The starting design is a minibinder of 89 residues with three helices, modelled against a nuclear transport factor 2 family protein from Nevskiaceae.

Target sequence: MSAVNDAAALQTLIAKDCITQVLIRYCDAADSADEALLRSVFHADGSDEHAGMFAGKIDELAPMMVKMHERFTLTQHSIDNIAIEVDGDVAHSRCRITAHHRYEVDGQAYHLIAGGRYIDRFEKRAGEWRIAHRLTYMDWTLTHRVEDGLPSPF

Starting design: GLSPAEAKKKMVDYMLGLLKGFLKDTKKAIAKLEKEIKNGESGLTKDDERRTLKWYKAILAAEEAAAALEPYSPEFELKMTNIMATFLS

Folding the sequences together gives this model.
């Protein structure tokens, strides 16, 4: 293995780690309803096609998500099965999302679990990887009344 | 601050505005995907095309069902909140 091949491999691994941290930052931003943090996951001109329910720019999506989050007592976004292909300053990723949502109607607690996919194009600009375009697909949901669990402390 | 009744009204009014937008956007997404499938331009596997289109149609049906409910009913609130949770995923 030449030093050139090792350096290229190292740069690919570094890019994949950076991209993974951006994906994690999205989950943290969504769960904290932090608009600035959510915007930071995308480039300023970034866009999202969101489960057939929205298509547009992060400028519109971010405040919309933060406002909707007010309806819920708790959310938890978890990603896994992360696959990333890096090609210079462009990368394509896909992962699974499992998202949990707690809310109340007339004093009754409910829990919605959704399973889906994030399919992302990343771009490195000025040394930073961020999402340029996201495709969100949802594959299933399950809603149930919360009868036997402990109440959320938050 | 708002009274509980005033807060519920604002929440439901917000939900009604969202629902109008969701109905419009979901119909557009179905039409766009159907056209892309017909033209071989979806970028999805055949299995993913079928699954995604089935999902879009299911969410449209849920949006239409919510639109048919009484806006201040618990049934509307529940169904619309499920749609909102799906969006927040």
């Amino acid at each position: 293995m030449s030093a050139v091949n090792d350096a290229a491999a190292l740069q690919t691994l570094i890019a994949k780690d950076c991209i993974t941290q951006v994906l994690i930052r999205y989950c943290d931003a969504a769960d904290s309803a932090d608009e600035a943090l959510l915007r930071s996951v995308f480039h300023a001109d970034g866009s999202d096609e969101h489960a057939g329910m929205f298509a547009g720019k992060i400028d519109e999506l971010a405040p919309m998500m933060v406002k909707m989050h007010e309806r819920f007592t708790l959310t938890q976004h978890s990603i896994d099965n992360i696959a990333i292909e890096v090609d210079g300053d462009v990368a394509h990723s896909r992962c699974r999302i499992t998202a949990h949502h707690r809310y109340e109607v007339d004093g009754q607690a409910y829990h919605l679990i959704a399973g889906g996919r994030y399919i992302d194009r990343f771009e490195k600009r000025a040394g930073e990887w961020r999402i340029a375009h996201r495709l969100t697909y949802m594959d299933w949901t399950l809603t149930h009344r919360v009868e036997d669990g402990l109440p959320s402390p938050f | 601050g708002l009274s509980p009744a005033e807060a519920k009204k604002k929440m439901v009014d917000y939900m009604l505005g969202l629902l109008k937008g969701f109905l419009k956007d979901t119909k557009k997404a179905i039409a766009k995907l159907e056209k892309e499938i017909k033209n071989g331009e979806s970028g999805l596997t055949k299995d993913d095309e079928r699954r995604t289109l089935k999902w879009y149609k299911a969410i449209l049906a849920a949006e239409e069902a919510a639109a048919a409910l009484e806006p201040y009913s618990p049934e509307f609130e529940l169904k619309m909140t499920n749609i909102m949770a799906t969006f927040l995923s």

Binder helix 3 reaches furthest in, setting M84, F87 and L88 against a largely hydrophobic surface that includes the target's M53, F54, M65, M68 and F72. Helix 1 runs alongside target residues 64 to 71 and the loop at G52, while helix 2 lies over the strand around target Y137. Every structure here is computed, and every effect comes from comparing predicted interfaces, not from measurement. Mutations are always in the binder, and the starting design serves as the first lead.

## Round 1

With the current lead as the baseline, L18K, F22V and F87M together lower predicted affinity. Binder F87 had nestled among target H50, M53, F54, L61, M64 and M68; methionine keeps the backbone hydrogen bond to H50 but otherwise reaches only M53 and F54. V22 loses steady contact, and K18 leaves target M68 and merely grazes M64. Thinner hydrophobic coverage is the likely cost.

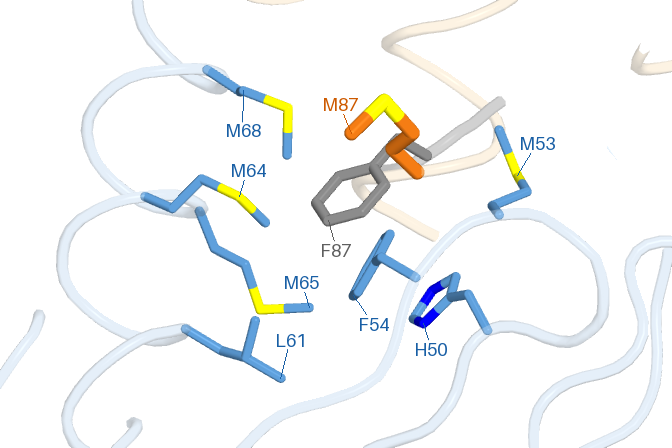
F87M beside target H50, M53, F54 and M68, with the old side chain gray, the new one orange and target residues blue. In every panel, a dashed line is a polar contact in that particular model; the text goes by what most predictions agree on, which may be fewer bonds.

## Round 2

Combining Y14L, F87S and L88V probably impairs binding in the model. Of the side-chain packing at position 87, serine retains only target M68. The shorter V88 no longer reaches target M65, and L14 gives up M68. The backbone hydrogen bonds at 87 and 88 survive, suggesting that they cannot compensate for lost bulk.

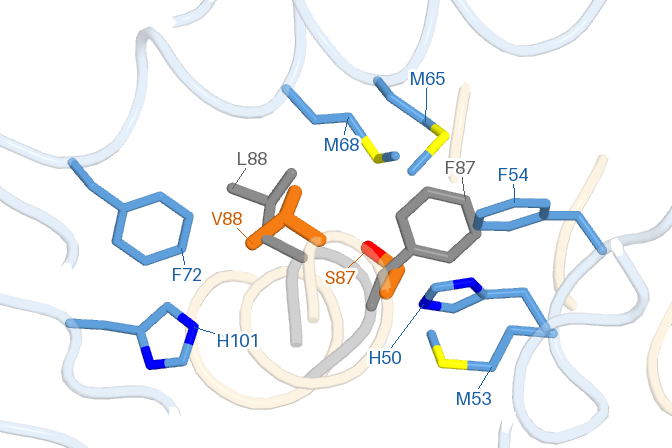
L88V and F87S among target H50, F54, M65, M68 and F72.

## Round 3

Predicted binding after L18I, N82Q and F87N is tentatively reduced. Polar N87 keeps just target M53 and the bond to H50, while I18 falls away from M68. Q82 trades a hydrogen bond with target Y103 for one with T143. The recurring loss of the ring at 87 is the main suspect, though it is not isolated.

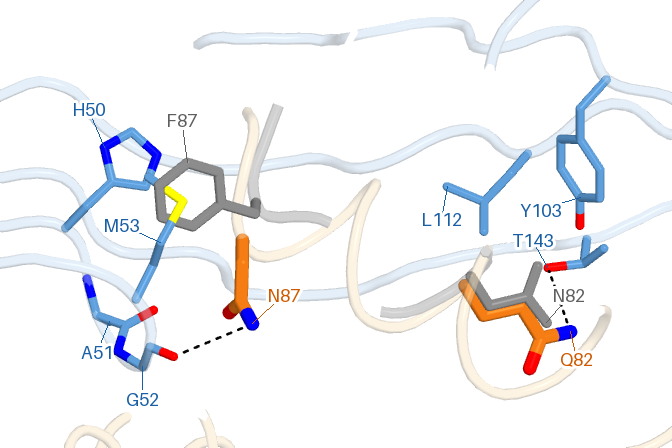
F87N and N82Q with target H50, M53, Y103, L112 and T143.

## Round 4

The pair E70D and N82Q appears beneficial to predicted binding. The contacts do not explain why: position 70 has no steady partner before or after, and Q82 stays against target L112 while losing the bond to Y103. Binder M11 and M15 also ease away from target R71. Both mutations are carried forward in the new current lead.

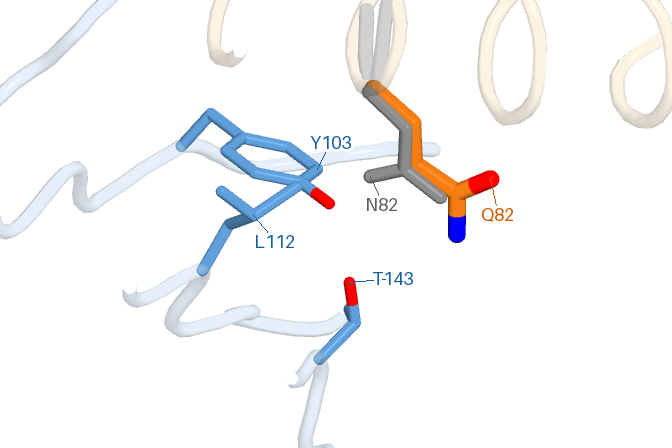
N82Q near target Y103, L112 and T143.

## Round 5

In the predictions, D48Q, Q82M and I83L appear to compromise binding. Neutral Q48 cannot preserve the aspartate's salt bridge with target R117. M82 still rests on target L112 and L83 moves closer to M53, so the missing charge pair is the most visible cost.

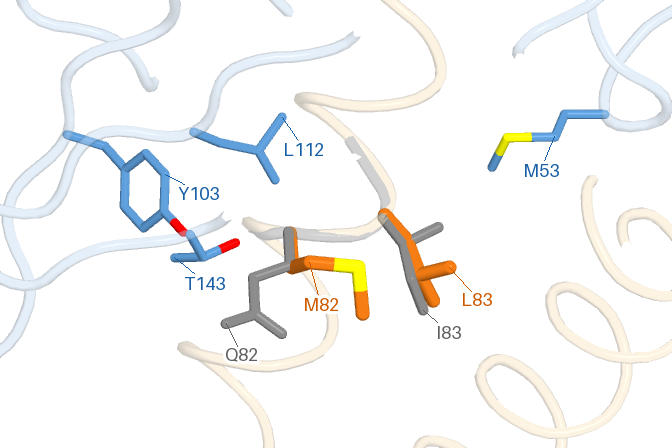
Q82M and I83L near target M53, Y103 and L112.

## Round 6

Binding-wise, the Y14A and L88F variant is predicted to be impaired. Alanine loses the tyrosine's contact with target K67 and its hydrogen bond to the M68 backbone. F88 reaches additional target residues, including A30 and T75, but leaves M68, and binder T81 and M84 come off target F72. The ring may displace its neighbours, or the missing tyrosine may account for the decline.

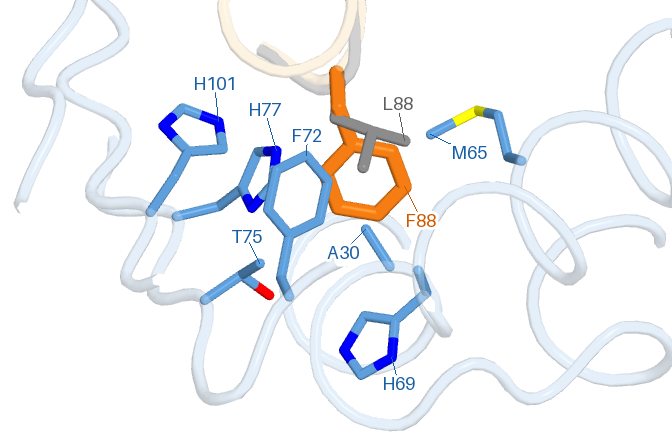
L88F surrounded by target A30, M65, F72, T75, H77 and H101.

## Round 7

Relative to the current lead, W55R, Y56V and I83W sharply lower predicted affinity. The broad indole of W55 had covered target residues M138 to T141; arginine offers only a hydrogen bond to the M138 backbone. V56 loses target A51, and although W83 meets M53, binder F22 is parted from it. Stripping the aromatic face from helix 2 plausibly explains much of the drop.

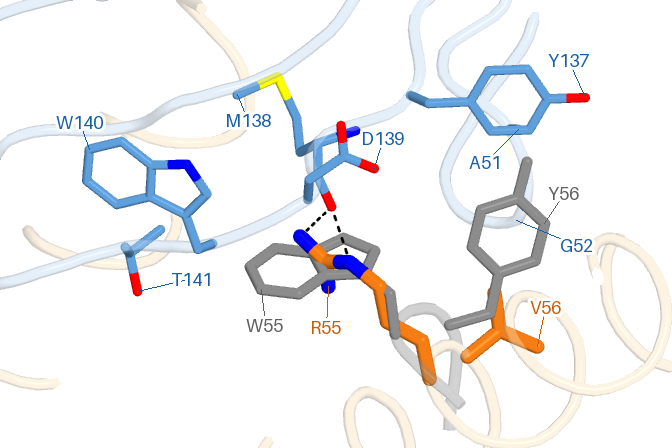
W55R and Y56V against target A51, G52 and Y137 to T141.

## Round 8

L44Y with M84R probably impairs modelled binding severely. Both add hydrogen bonds, Y44 to target Y137 and R84 to the target's M68 backbone. However, R84 brings a positive charge between target M68 and F72, next to R71, where methionine was uncharged. Burial and repulsion may outweigh the new bonds, and the D48 salt bridge to target R117 also disappears.

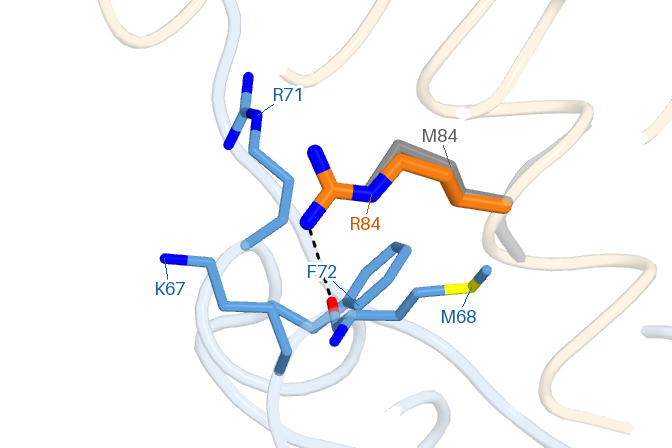
M84R beside target K67, M68, R71 and F72.

## Round 9

After M15V and F22Y, computed binding is tentatively reduced. V15 loses what was only a faint touch on target R71. Y22 keeps target M53 but not M64, perhaps because a hydroxyl sits poorly among methionines.

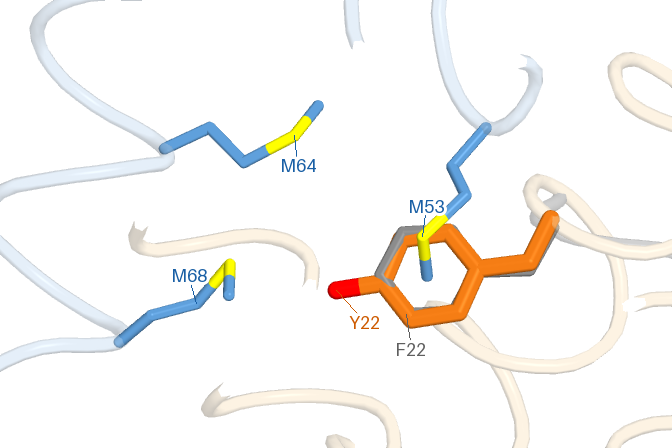
F22Y near target M53, M64 and M68.

## Round 10

F22A and E77F together appear strongly detrimental to predicted binding. Alanine is too short to span target M53 and M64. F77 forfeits the glutamate's salt bridge with target R71 and only brushes V105, so a hydrophobic contact and a charge pair vanish together.

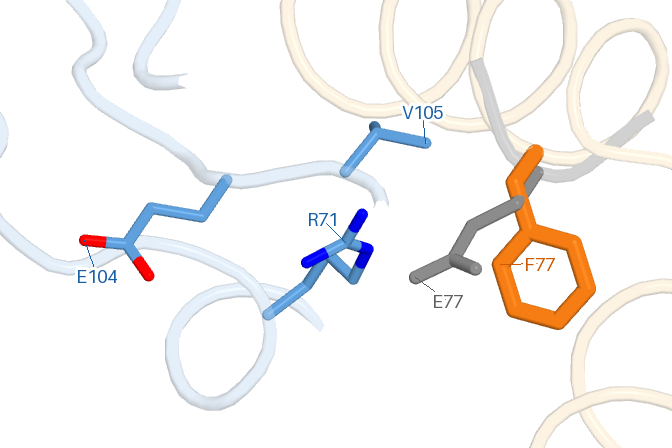
E77F beside target R71, E104 and V105.

## Round 11

The calculations suggest that F22Y, E63Y and F87D badly compromise binding. D87 puts a carboxylate in the hydrophobic hollow and loses target F54, L61 and M64. Y22 again misses M64, and the closer contact of Y63 with target M53 does not rescue the design. Shedding water from a charged group probably makes this replacement of F87 especially costly.

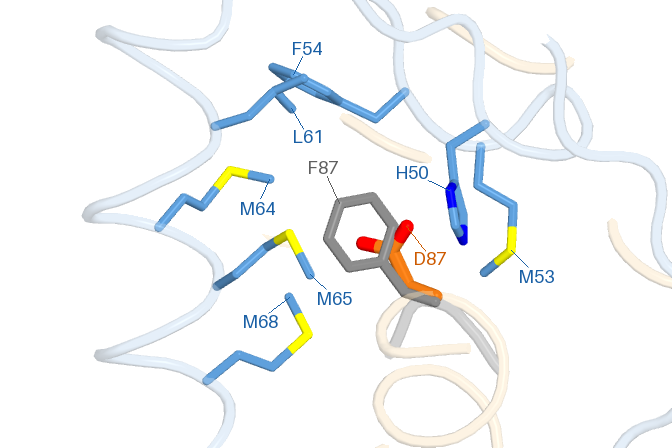
F87D among target H50, M53, F54, L61, M64 and M68.

## Round 12

The variant carrying T26F, L44Y and T52F is impaired in predicted binding. F26 lies against target G52 and M53 but lacks the threonine's hydrogen bonds to G52. Y44 shifts from target Y137 to L135, while F52 stays on Y137. Binder D25 and I59 lose contacts with target F54 and M53 respectively, hinting at crowding around the loop.

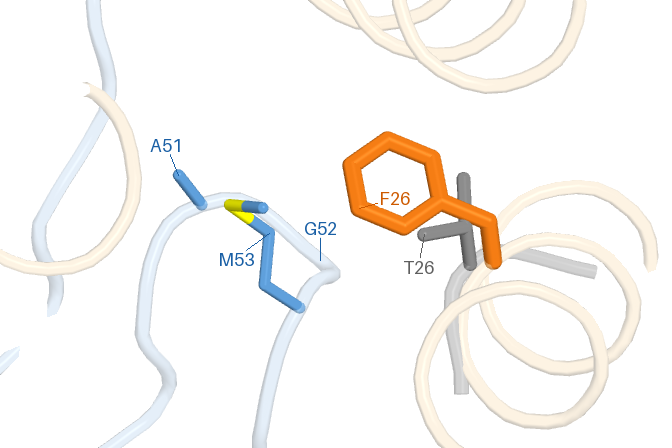
T26F against target A51, G52 and M53.

## Round 13

Against the current lead, K32I and T81I lower the expected affinity. Each replaces a polar partner with hydrocarbon: I32 loses the salt bridge to target E49, and I81 keeps the same neighbours but cannot hydrogen bond to target R71. Neither gains a contact in return.

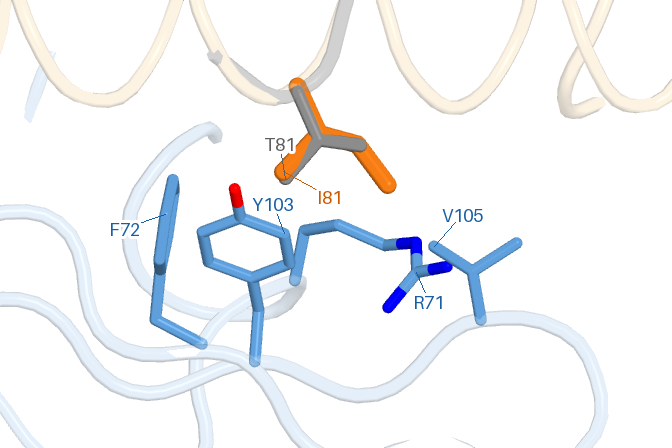
T81I among target R71, F72, Y103 and V105.

## Round 14

T26A, A29Q and Y56M together probably improve binding in the model. A26 gives up its hydrogen bonds to target G52, but the longer Q29 bonds to the backbone of target G52 and F54 and leans on E49 and A51. M56 retains the tyrosine's contacts with A51 and G52. A closer fit around this loop may offset the salt bridges lost between binder K32 and target E49, and between binder D48 and target R117. All three mutations pass into the current lead.

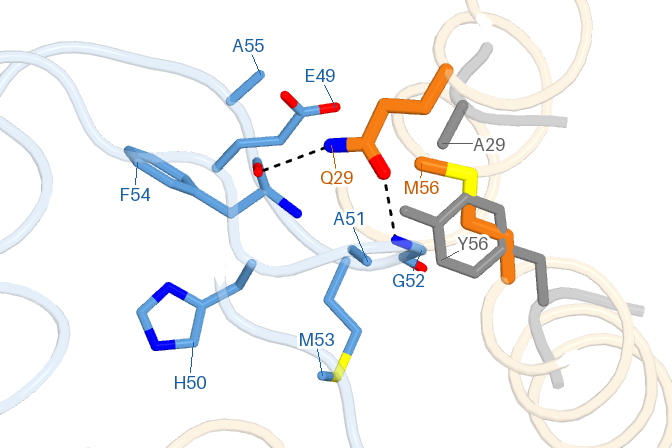
A29Q and Y56M along target residues E49 to A55.

## Round 15

Predicted binding after Q29A and L88G is greatly, if tentatively, reduced. A29 loses all the glutamine's contacts. G88 keeps its backbone bond to target H77 but vacates the space among M65, M68, H69 and F72, and glycine may also loosen the helix end. The loss cannot be divided between the two.

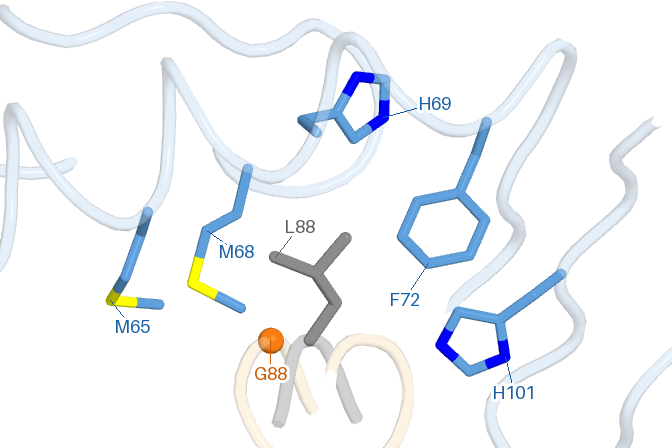
L88G with target M65, M68, H69, F72 and H101.

## The final design and what the target wants

The best design comes from round 14 and carries T26A, A29Q, Y56M, E70D and N82Q. Its predicted binding is far better than that of the start, and its interface is modelled with confidence.

Final design: GLSPAEAKKKMVDYMLGLLKGFLKDAKKQIAKLEKEIKNGESGLTKDDERRTLKWMKAILAAEEAAAALDPYSPEFELKMTQIMATFLS

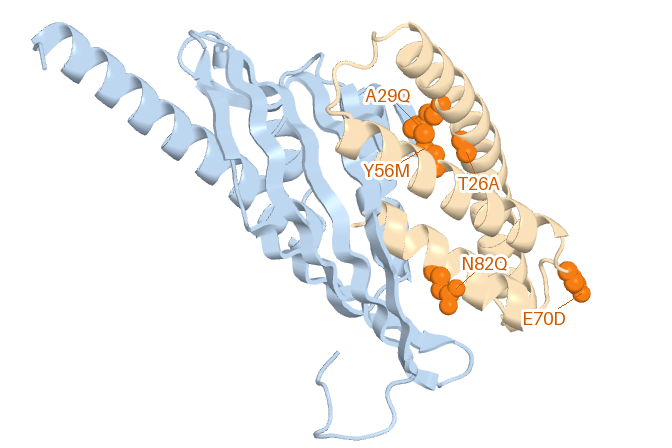
The final complex, with the target pale blue, the binder pale orange and side chains that differ from the start as orange spheres.

Because mutations always came in groups, individual preferences remain inferences. The predictions favor a hydrophobic core on binder helix 3: phenylalanine at 87 against target F54, L61 and M64, leucine at 88 between M65 and F72, and uncharged methionine at 84. Binder F22 extends this core over target M53 and M64, and W55 covers the strand around target M138.

At the edges, the predictions favor well-placed polar groups: binder E77 and T81 for target R71, Y14 for the M68 backbone, and an acid at 48, which finally pairs with target R94. The target's G52 loop appears to suit a small residue at 26 combined with glutamine at 29 and methionine at 56. The predictions argue against shrinking the core side chains, introducing charge at 84 or 87, replacing W55 with arginine, and exchanging the polar partners of target R71 for hydrophobic residues.